Mutating a minibinder against a Robiginitomaculum RNA-binding protein

An arginine, with its positive tip and long hydrocarbon stem, sits among the strands that form the binding site on this target, an RNA-binding protein from Robiginitomaculum sp. The sequence, which may be one domain of the protein, is paired with a 93-residue minibinder.

Target: MSEAEGSLRLDLWLYRTRFFKTRTLATAFAAKGKVRISRFGAVRRAKNGAAHVQADDVLTFAQKQRITMIKVLAMPERRGPATEAGQCYEPVEEKHV

Starting binder: ELKISDKKAKKLVRKADKKGLPPLEVKGLKDNEVGIFIFGFYDPEEKDWDVLAVIKATVKETKSLVRLLQEHLGKEPGSRILALYLTAEELRQ

Folding the sequences together gives this model.
Amino acid sequence: MSEAEGSLRLDLWLYRTRFFKTRTLATAFAAKGKVRISRFGAVRRAKNGAAHVQADDVLTFAQKQRITMIKVLAMPERRGPATEAGQCYEPVEEKHV
Amino acid sequence: ELKISDKKAKKLVRKADKKGLPPLEVKGLKDNEVGIFIFGFYDPEEKDWDVLAVIKATVKETKSLVRLLQEHLGKEPGSRILALYLTAEELRQ
């Protein structure tokens, strides 16, 4: 593909989408190996922040007594405002309502 | 903040798995009641349990989360999801 970015490092993605305030925090969190990536029906554990994410990946990880499950929609080129960050993913929810 | 060590939480999940407990058993609790739950994922590559989180939540919220985890993580052959309700006795230790 000749699109701008087809994939992005997990730690950069987490930082740019504002899940973490700093790159250092995102890198440290990802290094714990507790982020899982679901891709093409297969689930893999991201070893650290060097793992790559791409559109349609479902990321699963825990923060502050909450499990986050999100579908990646885009790879941001920078850490922009919250509205820009929010366009890069959508929550995974049960079908109801 | 919930105070249970990762080591103790993993031991409880392994024990529950060996007893054959279902992905979520909340005998005696209603959907709106709050409990403390250990969320575990048996990783077939690691051949061991990983503790995803320890969460204070309603039974209803826990059922929804278990279903989502089964759909997105538990689809791998050999994987399992377990949400273990912690009793007051288990928390007193």

Nothing here is measured: the structures are computed, and each effect comes from comparing modelled interfaces. Every mutation is in the binder, and each mutant is made from and judged against the best design so far.

1. Lys75, in a binder loop, hydrogen-bonds to target Ser38 and rests on Gly41. Does Lys75 to Met leave predicted binding better or worse? Prediction: Neither; it looks about equal, and Lys stays. Met keeps the contact with target Gly41 without the hydrogen bond, which suggests that bond contributes little.

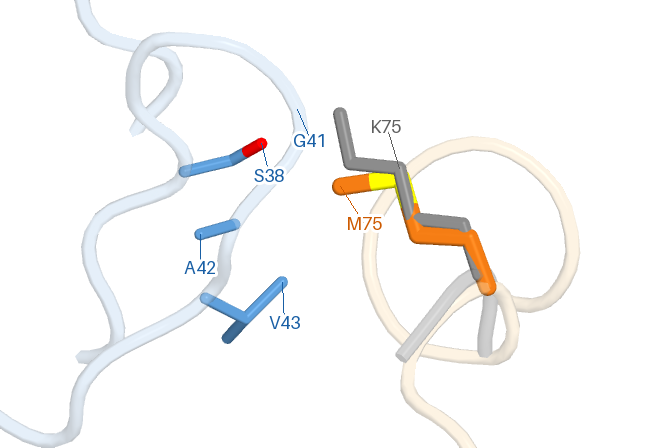
Lys75 to Met near target Ser38, Gly41, Ala42 and Val43, with the old side chain gray, the new one orange and target residues blue. Throughout, dashed lines are the polar contacts of just the one model drawn; the description keeps to bonds found in a majority of the models.

2. On the binder's second strand, Asp50 forms salt bridges with target Lys34 and Arg36, and Val51 makes a backbone hydrogen bond to that lysine. How does predicted affinity change with Asp50 to Ile and Val51 to Tyr? Prediction: It falls, and both are dropped. Ile only packs against target Lys34, and Tyr finds no lasting partner. Losing an acid beside basic residues is a plausible cost, but so is losing the backbone bond.

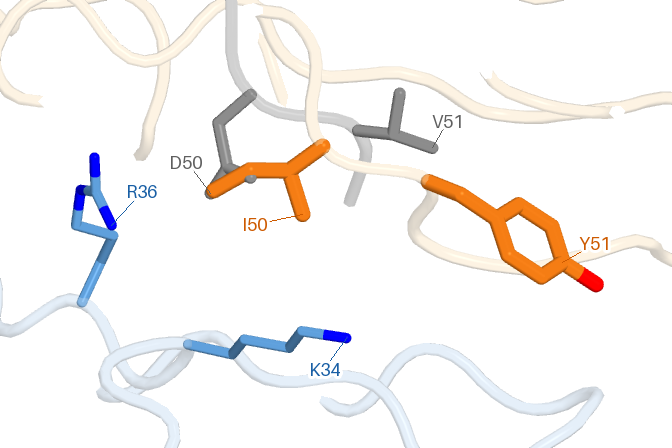
Asp50 to Ile and Val51 to Tyr, with target Lys34 and Arg36.

3. Arg67, on the binder's second helix, lies against target Glu94 and forms a salt bridge with it. Would the binder be expected to bind better or worse after Arg67 to Tyr? Prediction: Neither, it should be similar, so Arg remains. Tyr still packs on target Glu94, so the charge pairing seems dispensable when a ring takes its place.

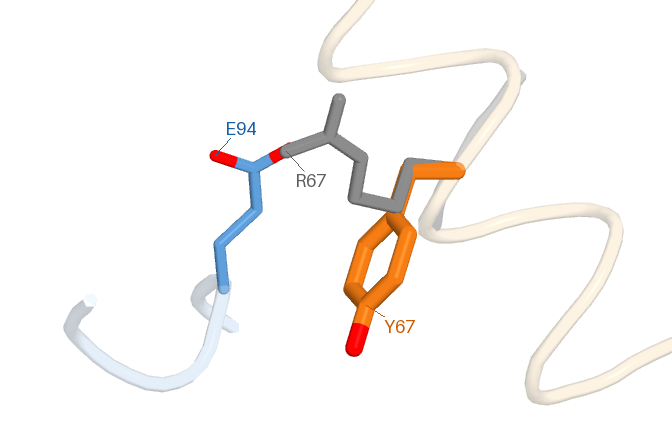
Arg67 to Tyr beside target Glu94.

4. Leu73, on the same helix, touches target Arg36, Val43 and Thr60. Does Leu73 to Phe leave modelled binding better or worse? Prediction: Better, and this mutant becomes the best design so far. Phe keeps those partners and also reaches target Ile37, Ser38, Val58, Leu59 and Met69. The broad nonpolar ring probably fills space against the strands that Leu leaves open.

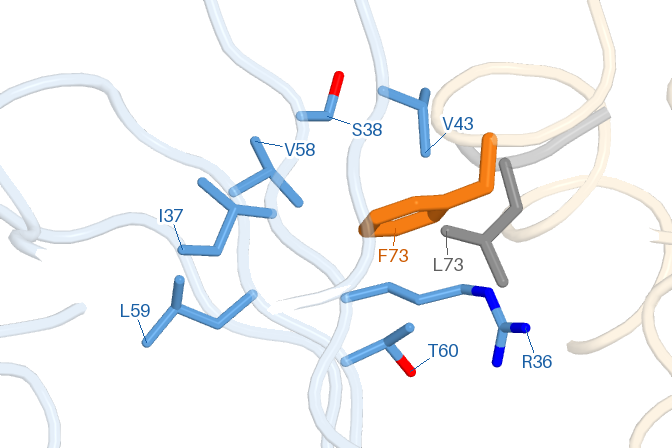
Leu73 to Phe among target Arg36, Ile37, Ser38, Val43, Val58, Leu59 and Thr60.

5. Phe41, on the binder's first strand, packs on target Arg36, while Phe73 covers the patch just described. What happens to predicted affinity with Phe41 to Trp and Phe73 to Leu? Prediction: It falls sharply, and neither is kept. Trp touches target Arg36 and Val43, but Leu holds only Val43 and Thr60. Undoing the previous gain likely accounts for some of the drop; the share due to Trp is uncertain.

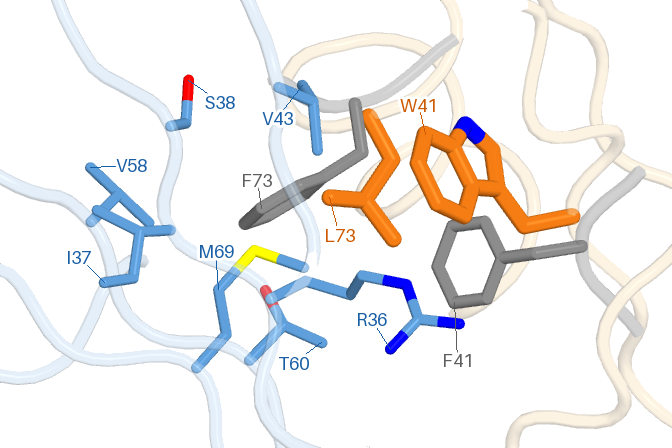
Phe41 to Trp and Phe73 to Leu, with target Arg36, Val43, Thr60 and their neighbors.

6. Binder Arg67 pairs with target Glu94, and the binder's loop residue Glu76 packs on target Ala42 and Val43, hydrogen-bonding to the valine's backbone. Would predicted binding be better or worse after Arg67 to Lys and Glu76 to Ile? Prediction: Much worse, so both are discarded. Lys makes no stable contact, and Ile touches target Val43 but has no polar group for the hydrogen bond. Either loss could matter.

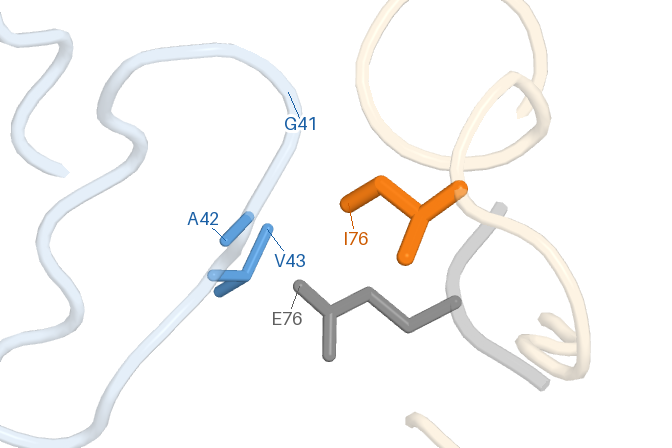
Glu76 to Ile near target Gly41, Ala42 and Val43.

7. Binder Glu76 has the same hold on target Ala42 and Val43. Does Glu76 to Lys leave computed binding better or worse? Prediction: Far worse, and Glu stays. Lys has no consistent contact with the target. It cannot accept a backbone hydrogen bond, and its positive charge may suit this arginine-rich surface poorly.

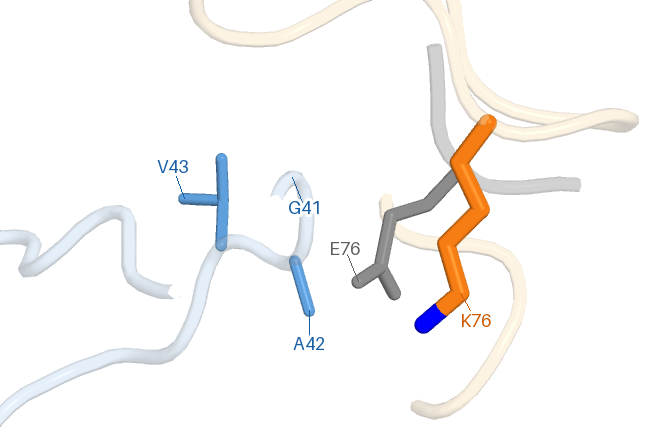
Glu76 to Lys near target Gly41, Ala42 and Val43.

8. Binder Phe73 lies across the target's strands, with binder Glu76 bonded to the backbone of target Val43. How does predicted affinity respond to Phe73 to Tyr and Glu76 to Ser? Prediction: It falls, and the pair is set aside. Ser preserves the backbone bond. Tyr hydrogen-bonds to target Thr60 and the Arg36 backbone but gives up Ile37, Val58, Leu59 and Met69, perhaps a poor exchange of nonpolar packing for polar bonds.

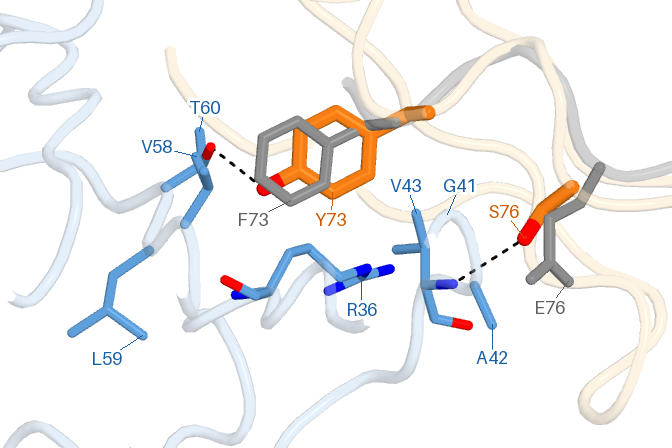
Phe73 to Tyr and Glu76 to Ser, with target Arg36, Ala42, Val43, Thr60 and nearby residues.

9. Binder Phe73 has target Ile37, Val58 and Leu59 among its partners. Would modelled binding be better or worse after Phe73 to Tyr alone? Prediction: Much worse, so Phe remains. Tyr hydrogen-bonds to the side chain and backbone of target Thr60, yet again misses those nonpolar partners. Its hydroxyl probably keeps the ring from settling as Phe does. The milder fall in mutant 8 suggests that Ser76 softens the penalty.

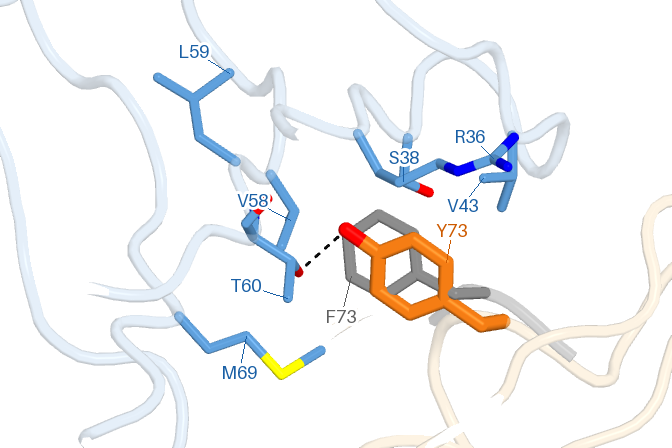
Phe73 to Tyr among target Arg36, Ser38, Val43, Val58, Leu59, Thr60 and Met69.

10. Binder Phe41 rests on target Arg36, and Val54, on the binder's second strand, just grazes target Gln65. Do Phe41 to Tyr and Val54 to Ala leave predicted binding better or worse? Prediction: Far worse, and neither is retained. The mutant cannot be placed on the target with confidence, so there are no reliable contacts to explain the fall or to single out either mutation.

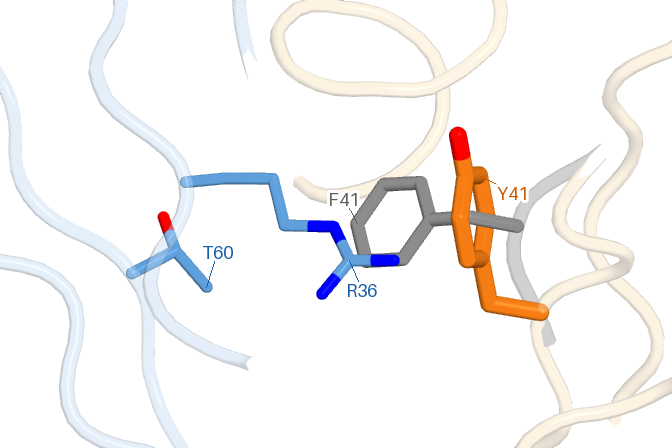
Phe41 to Tyr, with target Arg36 and Thr60.

11. Ala57, on the binder's second strand, has no regular target partner, while Leu65, on its second helix, packs on target Ile67. What change in predicted affinity follows Ala57 to Gln and Leu65 to Ile? Prediction: It rises, and both are carried forward. Gln still has no partner, and Ile keeps the same one. Elsewhere, binder Leu52 gains contact with target Ala62 and binder Ile55 with target Arg66, while binder Ala53 leaves target Ile67. A small repacking may be responsible, though neither mutation can be credited alone.

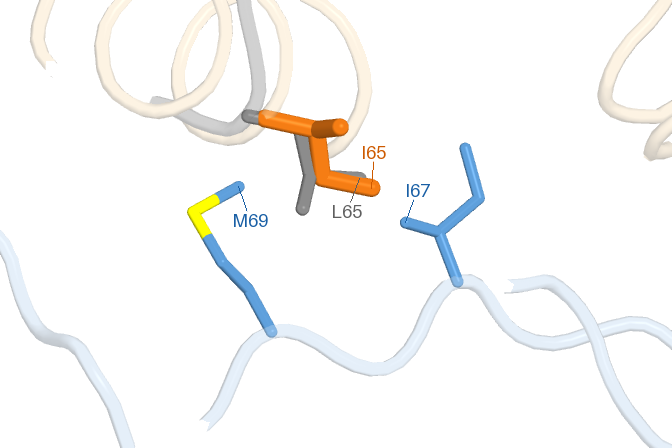
Leu65 to Ile beside target Ile67 and Met69.

12. Leu52, on the binder's second strand, packs on target Phe61, Ala62 and Ile67. Would the binder be expected to bind better or worse after Leu52 to Ile? Prediction: Better, making this the best design so far. Ile only brushes target Lys34, Arg36 and Ala62, although binder Asp50 now packs on target Arg36. The contacts do not readily explain the gain. Ile branches close to the backbone, which generally suits strands and may help here.

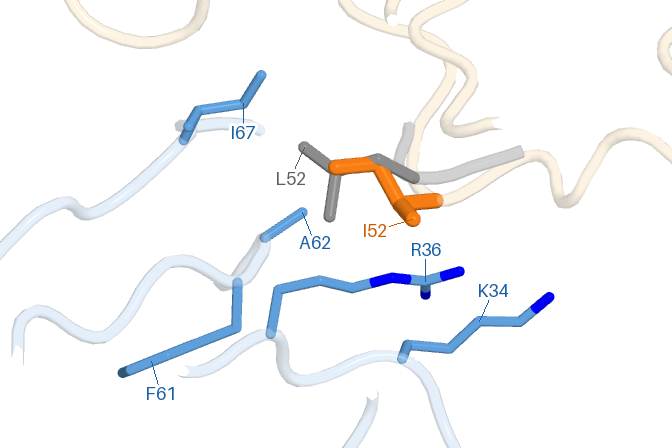
Leu52 to Ile, with target Lys34, Arg36, Phe61, Ala62 and Ile67.

13. Leu68, on the binder's second helix, fits against target Met69, Val92, Glu93 and Glu94. Does Leu68 to Phe leave modelled binding better or worse? Prediction: Far worse, and Leu stays. No trustworthy bound arrangement emerges. A rigid ring may be the wrong shape for this spot, but there are no dependable contacts to confirm it.

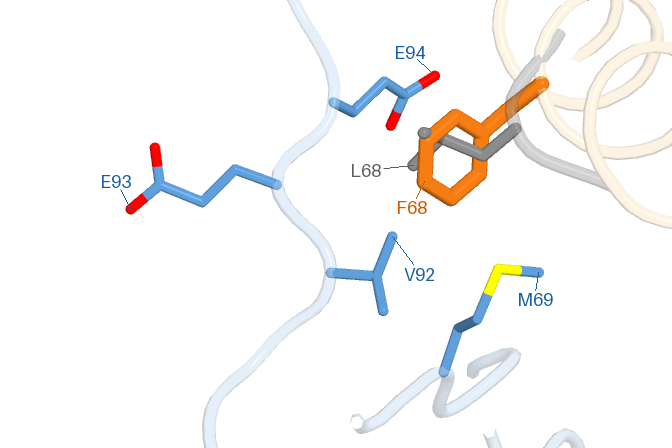
Leu68 to Phe near target Met69, Val92, Glu93 and Glu94.

14. In the binder's loops, Glu45 forms a salt bridge with target Lys47, and Glu76 now packs only on target Ala42. How does predicted affinity change with Glu45 to Gln and Glu76 to Thr? Prediction: It falls, and both are dropped. Gln loses the salt bridge, while Thr packs on target Val43 and hydrogen-bonds to its backbone. That bond is evidently not enough, and removing negative charge opposite a basic surface may be the cost.

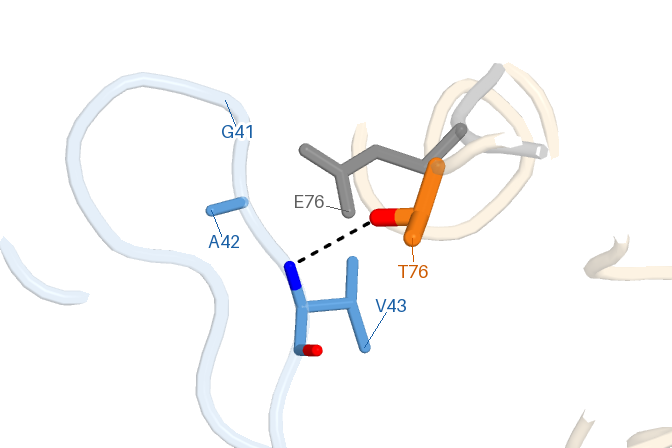
Glu76 to Thr near target Gly41, Ala42 and Val43.

15. Binder Phe41 now packs on target Arg36 and Thr60. Would computed binding be better or worse after Phe41 to His? Prediction: Much worse, so Phe is retained. His makes only glancing contact with target Arg36 and Val43, and binder Asp43 and Glu45 lose their salt bridges to target Arg45 and Lys47. The smaller, more polar ring probably covers the Arg36 side chain less well.

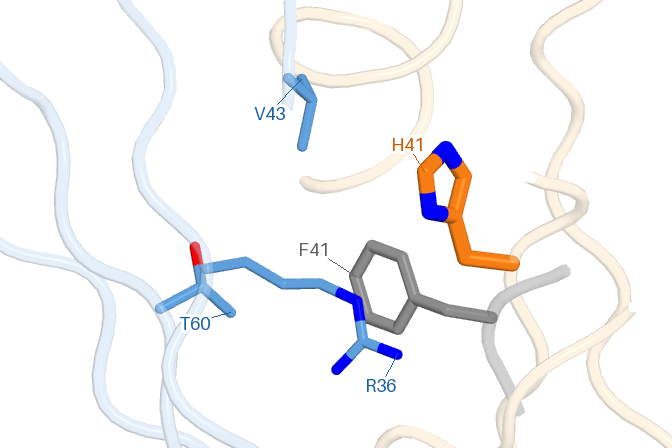
Phe41 to His, with target Arg36, Val43 and Thr60.

16. Binder Glu45 pairs with target Lys47, and binder Ile52 lightly touches target Lys34, Arg36 and Ala62. Do Glu45 to Met and Ile52 to Tyr leave predicted binding better or worse? Prediction: Worse, and neither is kept. Met has no steady partner. Tyr packs on target Thr60, Phe61 and Ile67 and hydrogen-bonds to Thr60 and the Phe61 backbone, but binder Phe41 loses target Thr60. Crowding by Tyr or the missing salt bridge could outweigh the new contacts.

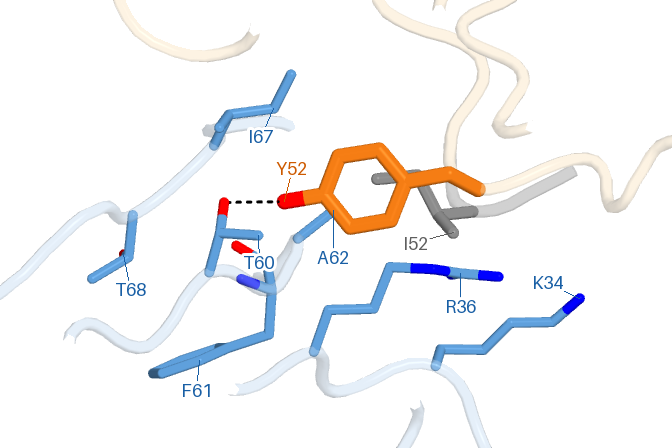
Ile52 to Tyr, with target Lys34, Arg36, Thr60, Phe61, Ala62, Ile67 and Thr68.

17. Binder Leu68 sits against target Met69 and the stretch from Val92 to Glu94. What happens to predicted affinity with Leu68 to Met? Prediction: It drops steeply, and Leu remains. Met keeps the other partners but misses target Val92, and binder His72 loses target Met69. Together with mutant 13, this suggests the spot favors Leu's compact, branched shape over nonpolar character alone.

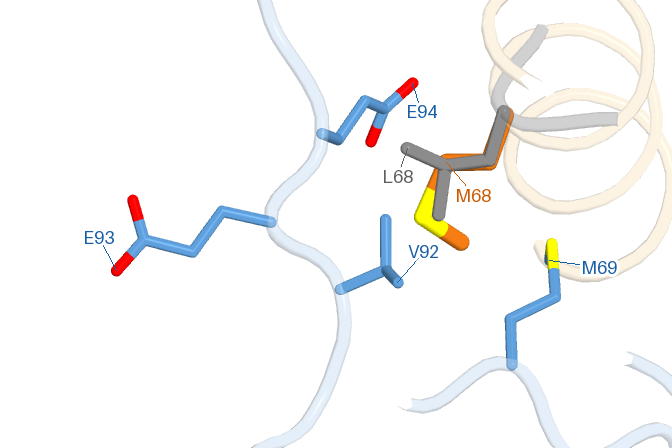
Leu68 to Met near target Met69, Val92, Glu93 and Glu94.

18. Ala53, on the binder's second strand, only skims target Ala62. Would modelled binding be better or worse after Ala53 to Leu? Prediction: Much worse, so Ala stays. Leu adds no real contact, while binder Leu69 loses target Thr60 and binder Phe73 loses target Ile37. The extra bulk may disturb the neighboring packing, though its own contacts do not explain the fall.

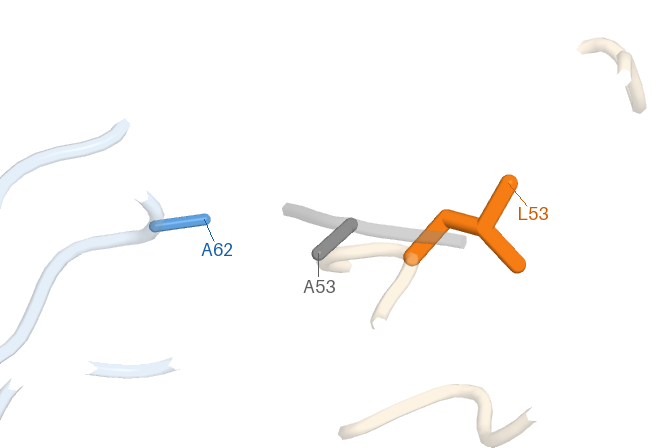
Ala53 to Leu beside target Ala62.

The best design overall is mutant 12, which carries Leu52 to Ile, Ala57 to Gln, Leu65 to Ile and Leu73 to Phe. Its modelled interface is confident, and it is predicted to bind far better than the starting binder.

Final binder: ELKISDKKAKKLVRKADKKGLPPLEVKGLKDNEVGIFIFGFYDPEEKDWDVIAVIKQTVKETKSIVRLLQEHFGKEPGSRILALYLTAEELRQ

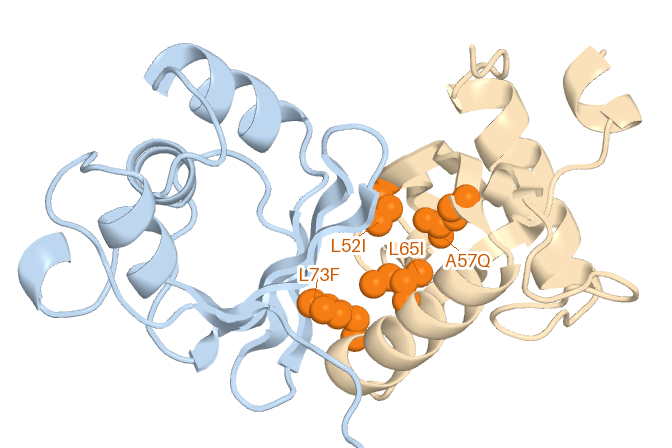
The final complex, with the target pale blue, the binder pale orange and the side chains that differ from the start as orange spheres.

Against this target, the predictions favor closely fitted nonpolar side chains at the center. Binder position 73 does best with Phe, spread across the target's strands from Arg36 to Met69, rather than Leu or Tyr. Position 41 favors Phe over His against target Arg36 and Thr60, and position 68 favors Leu over Phe or Met against target Met69 and Val92. Binder Phe39, Ile55 and Ile65 cover target Ile67, while binder Leu69 and His72 meet target Met69. On the second strand, Ile is preferred to Leu at 52, and Ala to Leu at 53.

Around this center, the predictions favor keeping the binder's acids: Asp50 facing target Lys34 and Arg36, Asp43 facing target Arg45, Glu45 facing target Lys47, and Glu76 beside target Ala42. That evidence comes mostly from paired mutations, and Asp43 is not varied, but Lys at 76 is costly on its own. Binder positions 67 and 75 are more forgiving, accepting Tyr and Met respectively. The predictions argue against trading well-fitted nonpolar packing for extra hydrogen bonds, or assuming that a larger side chain with more contacts will bind better.